Target, fungal non-histone chromosomal protein 6: MPKVAAKKGAKTEKRRGKKDPLAPKRGLSAYMFFANEQRENVREENPGVSFGQVGKILGERWKALSDKQRAPYDAKAAADKKRYEDEKAAYNAGGDEDESS

Starting design, an 81-residue minibinder: SLEELRMVAENLRLGWEWVEAIVEEAGFDEEFLAFARRLMRRLRREFAEILRRFLNGEITKDQAMREFERAIERWVEELRQ

Predicted structure:
């Protein structure tokens, strides 16, 4: 249970930095924002259906959305992609332990 | 039973289609695609193992369904790493 002190000295527990818990998380797609938001509702509306069937329903609902109805999810995805790119650039430029060689 | 096998197989197919849809919706980012495809190979092996255990009678239909779901949920979370 060596933990956390892990932030820098113990750095990543032998990881190559890519698995750094402080590294920024990748952005979600518009569909993933939609699916995360709607999965519980689909399950509640369809008790007893399997995970695969929930996925089918989510895909059908996504395809049925108009461009206007998709726009909020597209905006969330674009913002999250920009957030990720900005954070990744700062992380790589920070000169942590990376040496930048 | 034959009906349970059919249900498990259909759930596996639909689950994999959903995994493919997630990747397709992110398909404008080649770096993400390469990463996701690497994780998909691991997920496929996990699916095969779950199916094998079901076919061997080691787990029930409901247990297999839950294990497929957990495997996909873990895969989705790892896509954010």
């Amino acid at each position: 249970m060596p933990k956390v002190a892990a932030k820098k000295g113990a750095k990543t527990e032998k990881r190559r930095g890519k698995k750094d818990p402080l590294a920024p998380k990748r952005g979600l797609s518009a569909y993933m924002f939609f699916a995360n938001e709607q999965r519980e509702n689909v399950r509640e509306e369809n008790p007893g259906v399997s995970f695969g069937q929930v996925g089918k329903i989510l895909g059908e609902r996504w395809k049925a959305l108009s461009d206007k109805q998709r726009a909020p999810y597209d905006a969330k995805a674009a913002a999250d992609k920009k957030r990720y790119e900005d954070e990744k650039a700062a992380y790589n430029a920070g000169g942590d332990e990376d040496e930048s060689s | 039973s034959l009906e349970e096998l059919r249900m498990v197989a259909e759930n596996l197919r639909l689950g994999w289609e959903w995994v493919e849809a997630i990747v397709e919706e992110a398909g404008f980012d080649e770096e993400f695609l390469a990463f996701a495809r690497r994780l998909m190979r691991r997920l496929r092996r996990e699916f095969a193992e779950i199916l094998r255990r079901f076919l061997n009678g080691e787990i029930t239909k409901d247990q297999a369904m839950r294990e497929f779901e957990r495997a996909i949920e873990r895969w989705v979370e790892e896509l954010r790493q």

The site combined a helical surface of the target, including Y31, M32, F51 and W62 and the basic R39 and R43, with a loop carrying R26, G27 and L28. Binder helix 1 lay against the helical surface, helix 2 met target R26, and helix 3 reached from target F51 to the loop. Every structure and outcome here was computed, and none was measured.

## Variant 1: E69S, I72A

E69S and I72A in the binder were predicted to weaken binding greatly. On helix 3, E69 had formed a salt bridge with target R43, and both residues had rested against target F51. The variant could not be placed reliably, perhaps because the small replacements gave up both charge and hydrophobic surface.

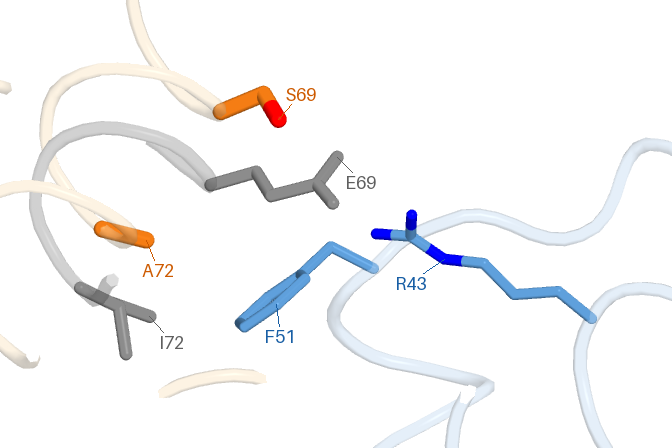
E69S and I72A, laid onto the earlier design's pose near target R43 and F51, with old side chains gray, new ones orange and target residues blue. Dashes in these pictures mark polar contacts in a single prediction; the text counts only contacts that most of the models share.

## Variant 2: L14K, E25D, F32Y

In the L14K, E25D, F32Y variant, the binder's predicted hold was much weaker. L14 had covered target G52 and Q53, E25 had touched target Y31 and hydrogen-bonded to W62, and F32 had met target R26. With no dependable model of the complex, the three effects could not be separated.

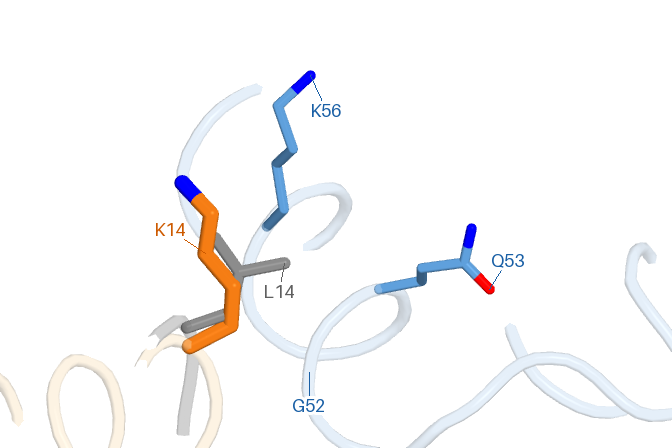
L14K with target G52, Q53 and K56.

## Variant 3: L79W

There was reason to expect that L79W made binding far weaker. L79, late in helix 3, had only grazed target R26, yet changing it left the binding mode uncertain. That faint contact did not explain the loss, though tryptophan may have been too bulky.

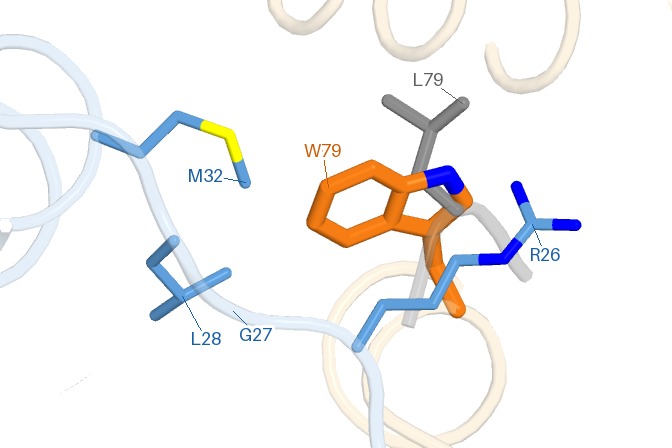
L79W with target R26, G27, L28 and M32.

## Variant 4: F68A, R80Y

Judged against the starting design, the F68A, R80Y variant's modelled hold was far firmer, making it the best design so far. R80 had touched target L28 and made a backbone hydrogen bond with target R26. Y80 instead lay across target G27, L28 and M32, where a neutral ring plausibly fitted better than a positive charge. Binder position 68 made no lasting contact before or after, but an indirect contribution remained possible.

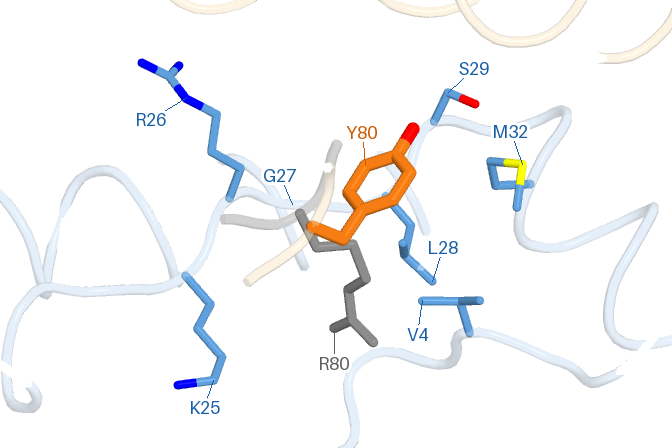
R80Y with target R26, G27, L28 and M32.

## Variant 5: G15L, E69Q, E77W

G15L, E69Q and E77W in the binder sharply weakened predicted binding. No trustworthy arrangement emerged. Glutamine lacked the charge that had paired E69 with target R43, and leucine may have crowded target G52, which G15 had brushed. E77 had made no regular contact.

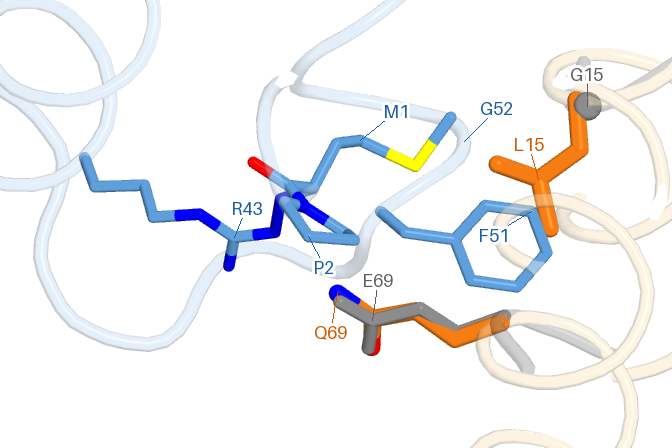
E69Q and G15L, laid onto the earlier design's pose, with target R43, F51 and G52.

## Variant 6: N11M, A68S, Q81S

With N11M, A68S and Q81S, the binder's computed hold was weaker. On helix 1, N11 had hydrogen-bonded to target S50 and the backbone of G52. Methionine traded those bonds for packing against target F51, probably a poor exchange. Binder S68 stayed off the interface, and S81 only skimmed it.

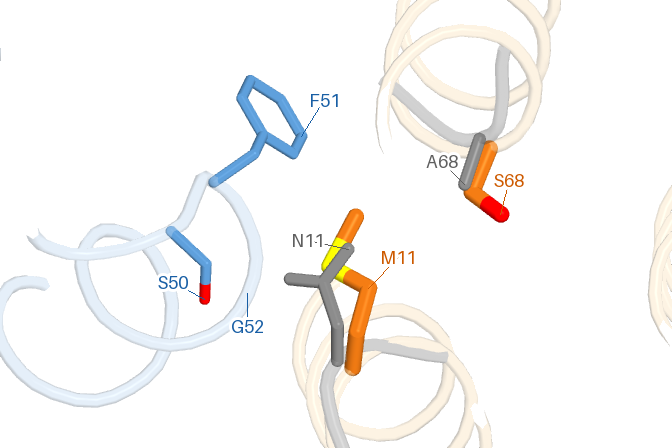
N11M and A68S with target S50, F51 and G52.

## Variant 7: F35Q, E78H, Y80I

F35Q, E78H and Y80I were expected to make binding much weaker. I80 kept contact with target L28 but lost G27 and M32, suggesting that a branched side chain could not cover what the ring had. Binder positions 35 and 78 had no consistent contact in either design.

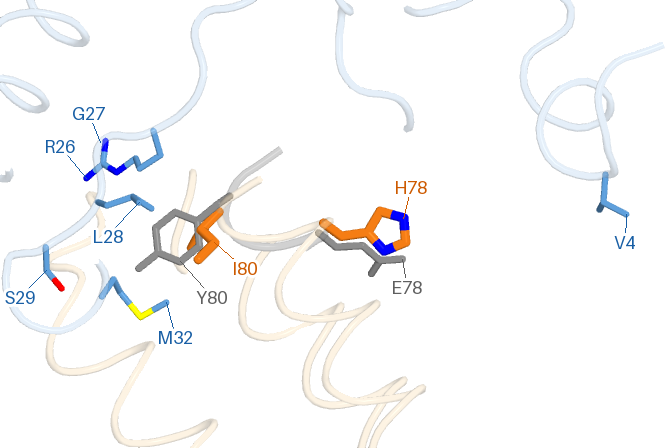
Y80I and E78H with target G27, L28 and M32.

## Variant 8: V76Y, Y80Q

Against the best design so far, the V76Y, Y80Q variant's predicted hold was looser. Where V76 had hardly reached target M32, Y76 packed and hydrogen-bonded with both M32 and N36 of the target. Q80 retained target L28 and M32 but lost G27. The added contacts may not have repaid the loss of the ring at position 80.

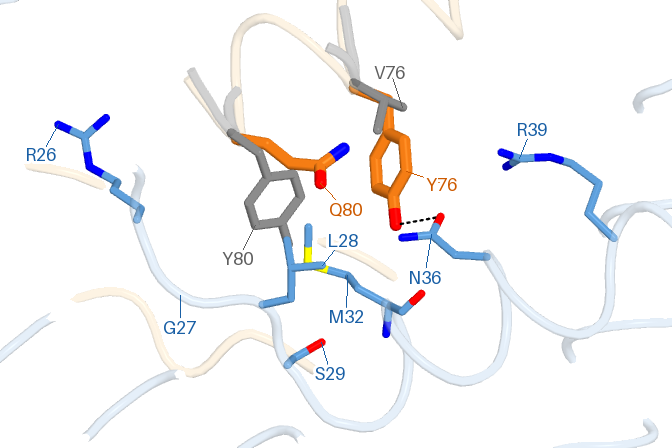
Y80Q and V76Y with target G27, L28, M32 and N36.

## Variant 9: I72F

I72F in the binder greatly strengthened predicted binding and was carried forward. Both side chains met target F51, but phenylalanine offered a broader, aromatic surface. Binder W18 also gained contacts with target R39 and V54, suggesting that the surrounding interface had settled more closely.

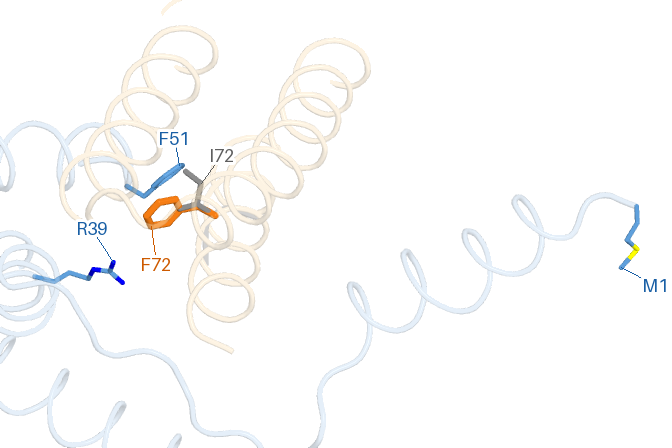
I72F with target R39 and F51.

## Variant 10: A21L, F32E, F35R

In the A21L, F32E, F35R variant, the modelled hold was stronger, and all three changes were kept. L21 reached target Y31, which alanine had not. On helix 2, E32 replaced packing against target R26 with a salt bridge, while binder D29 lost its own bridge to that arginine. R35 put a positive charge near the same residue and may have been merely tolerated.

Elsewhere, binder I22 gained contact with target Y31, E25 with target W62, and Y80 with the target's R26 backbone, while W18 lost target R39. No single change could be credited.

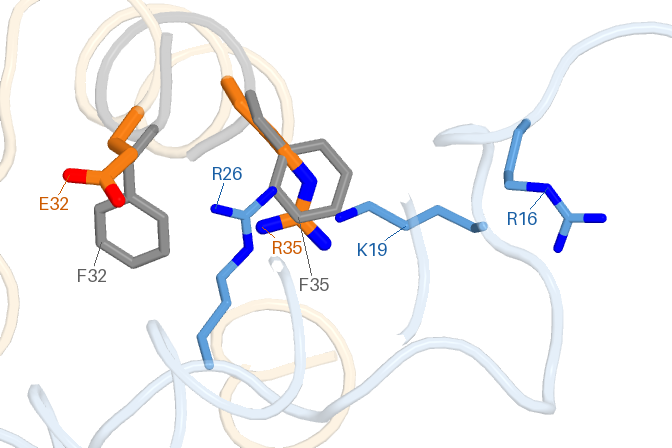
F35R and F32E with target R16, K19 and R26.

## Variant 11: L21N, E25F, R35E

There was reason to expect weaker binding from L21N, E25F and R35E. N21 lost the packing against target Y31, and F25 still touched target Y31 and W62 but no longer hydrogen-bonded to the latter. These helix 1 losses apparently outweighed any relief from removing the positive charge near target R26.

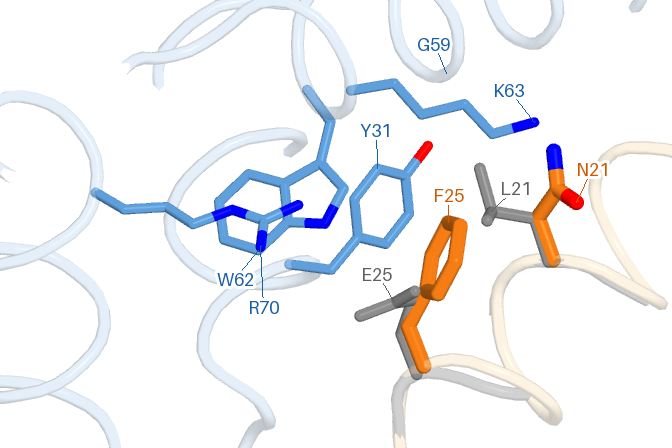
E25F and L21N with target Y31, G59 and W62.

## Variant 12: L14V, F47L, Y80F

Compared with the best design so far, the L14V, F47L, Y80F variant's computed hold was far looser. The shorter V14 lost target Q53, L47 lost a glancing contact with target F51, and F80, lacking the hydroxyl, lost target G27. Binder N11 also stopped touching target F51, and E69 lost a salt bridge with target R39. Several small losses may have added up.

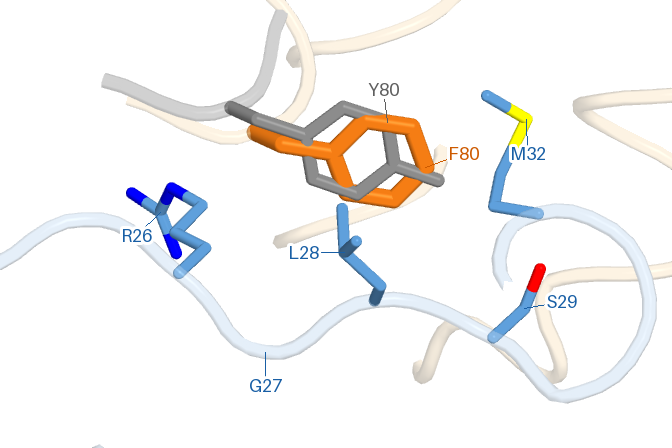
Y80F with target R26, G27, L28 and M32.

## Variant 13: E10T, I22G, Y80I

E10T, I22G and Y80I in the binder were predicted to weaken binding. I80 kept only the backbone bond to target R26. G22 gave up nearly all packing against target Y31 and M32, and glycine may also have loosened helix 1, whose W18 lost target V54. Binder E10 had been peripheral.

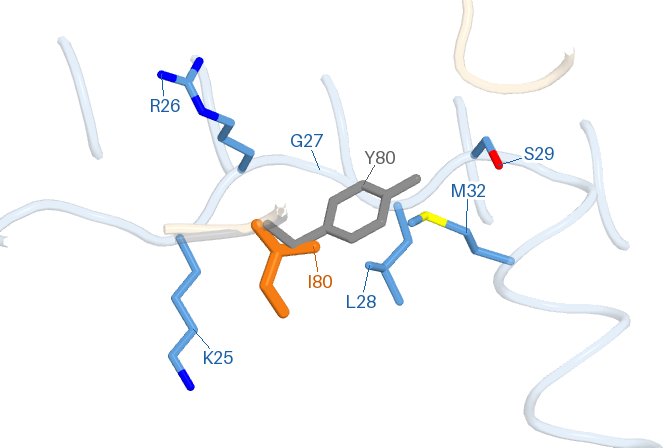
Y80I with target R26, G27, L28 and M32.

## Variant 14: I22N, E69L, L79Q

With I22N, E69L and L79Q, the predicted hold was much weaker. L69 still met target F51 but could not form salt bridges with R39 and R43, and binder E73 lost its bridge too. N22 lost target M32, while Q79 remained marginal. Hydrophobic contact alone seemed insufficient at position 69, although that change was not isolated.

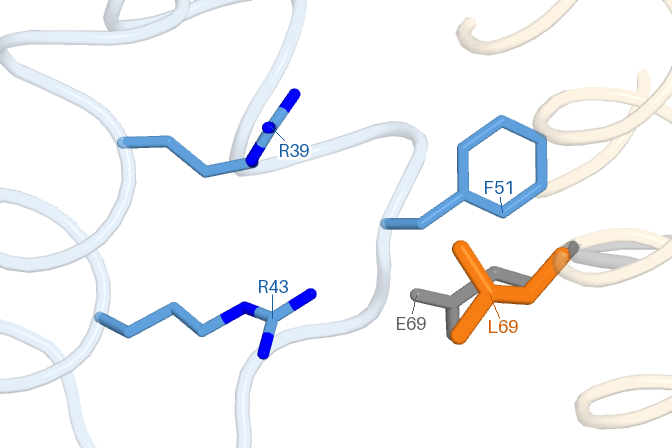
E69L with target R39, R43 and F51.

## Variant 15: F72Y, L79K

F72Y and L79K were expected to make binding weaker. The contacts did not show why: Y72 still met target F51, and K79 still grazed target R26. A hydroxyl in a nonpolar spot, or a lysine near arginine, could have been costly.

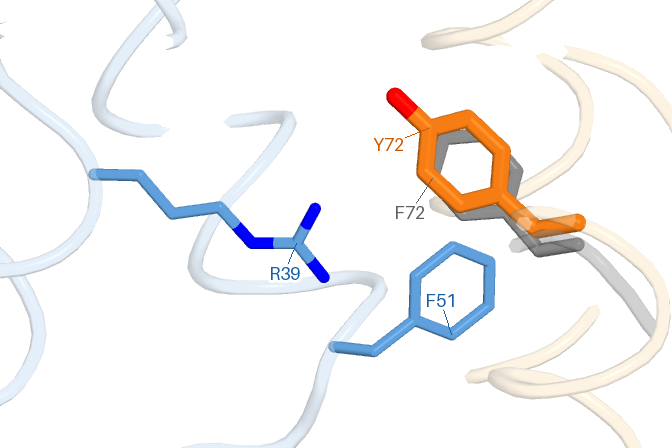
F72Y with target R39 and F51.

## Variant 16: F47I, E73V

Judged against the best design so far, the F47I, E73V variant's modelled hold was about the same, and the changes were not kept. V73 exchanged a salt bridge with target R39 for packing against target F51. That may have offset the losses, as binder I47 and N11 no longer touched target F51, and W18 lost target V54 and L58.

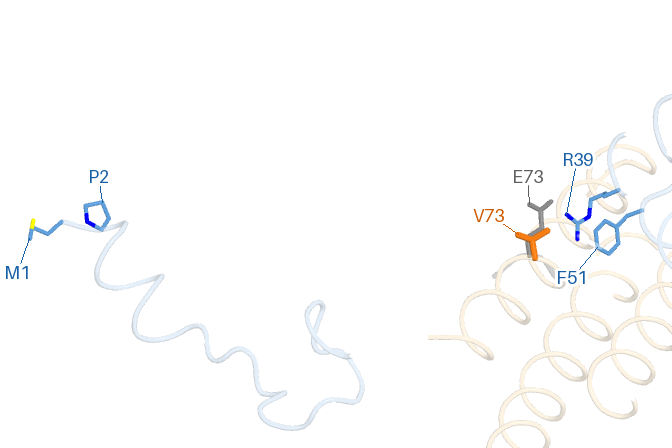
E73V with target R39 and F51.

## The resulting design

The best design overall was variant 10, carrying A21L, F32E, F35R, F68A, I72F and R80Y. It was predicted to bind far better than the start, with a confidently modelled interface.

Final sequence: SLEELRMVAENLRLGWEWVELIVEEAGFDEEELARARRLMRRLRREFAEILRRFLNGEITKDQAMREAERAFERWVEELYQ

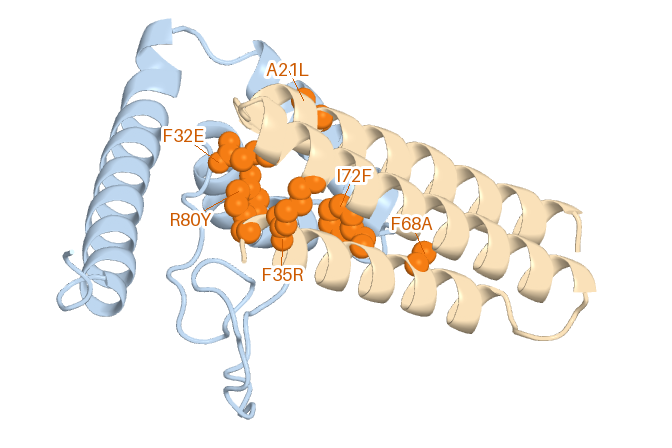
The final complex, with the target pale blue, the binder pale orange and side chains that differ from the start as orange spheres.

The predictions favored aromatic side chains at two places on binder helix 3: phenylalanine at 72 against target F51, and tyrosine at 80 across target G27, L28 and M32. On helix 1, they favored hydrophobic L14, W18, L21 and I22, flanked by the hydrogen-bonding N11 and E25. Acidic residues suited the target's arginines, with binder E69 facing R39 and R43 and binder E32 facing R26, whereas binder E73 appeared replaceable.

The predictions argued against tryptophan at binder position 79. Less directly, because the changes came in groups, they also argued against removing the charge at 69, replacing the tyrosine at 80, adding a hydroxyl at 72, losing the hydrogen bonds at 11 and 25, and putting small or polar residues on the hydrophobic face of helix 1.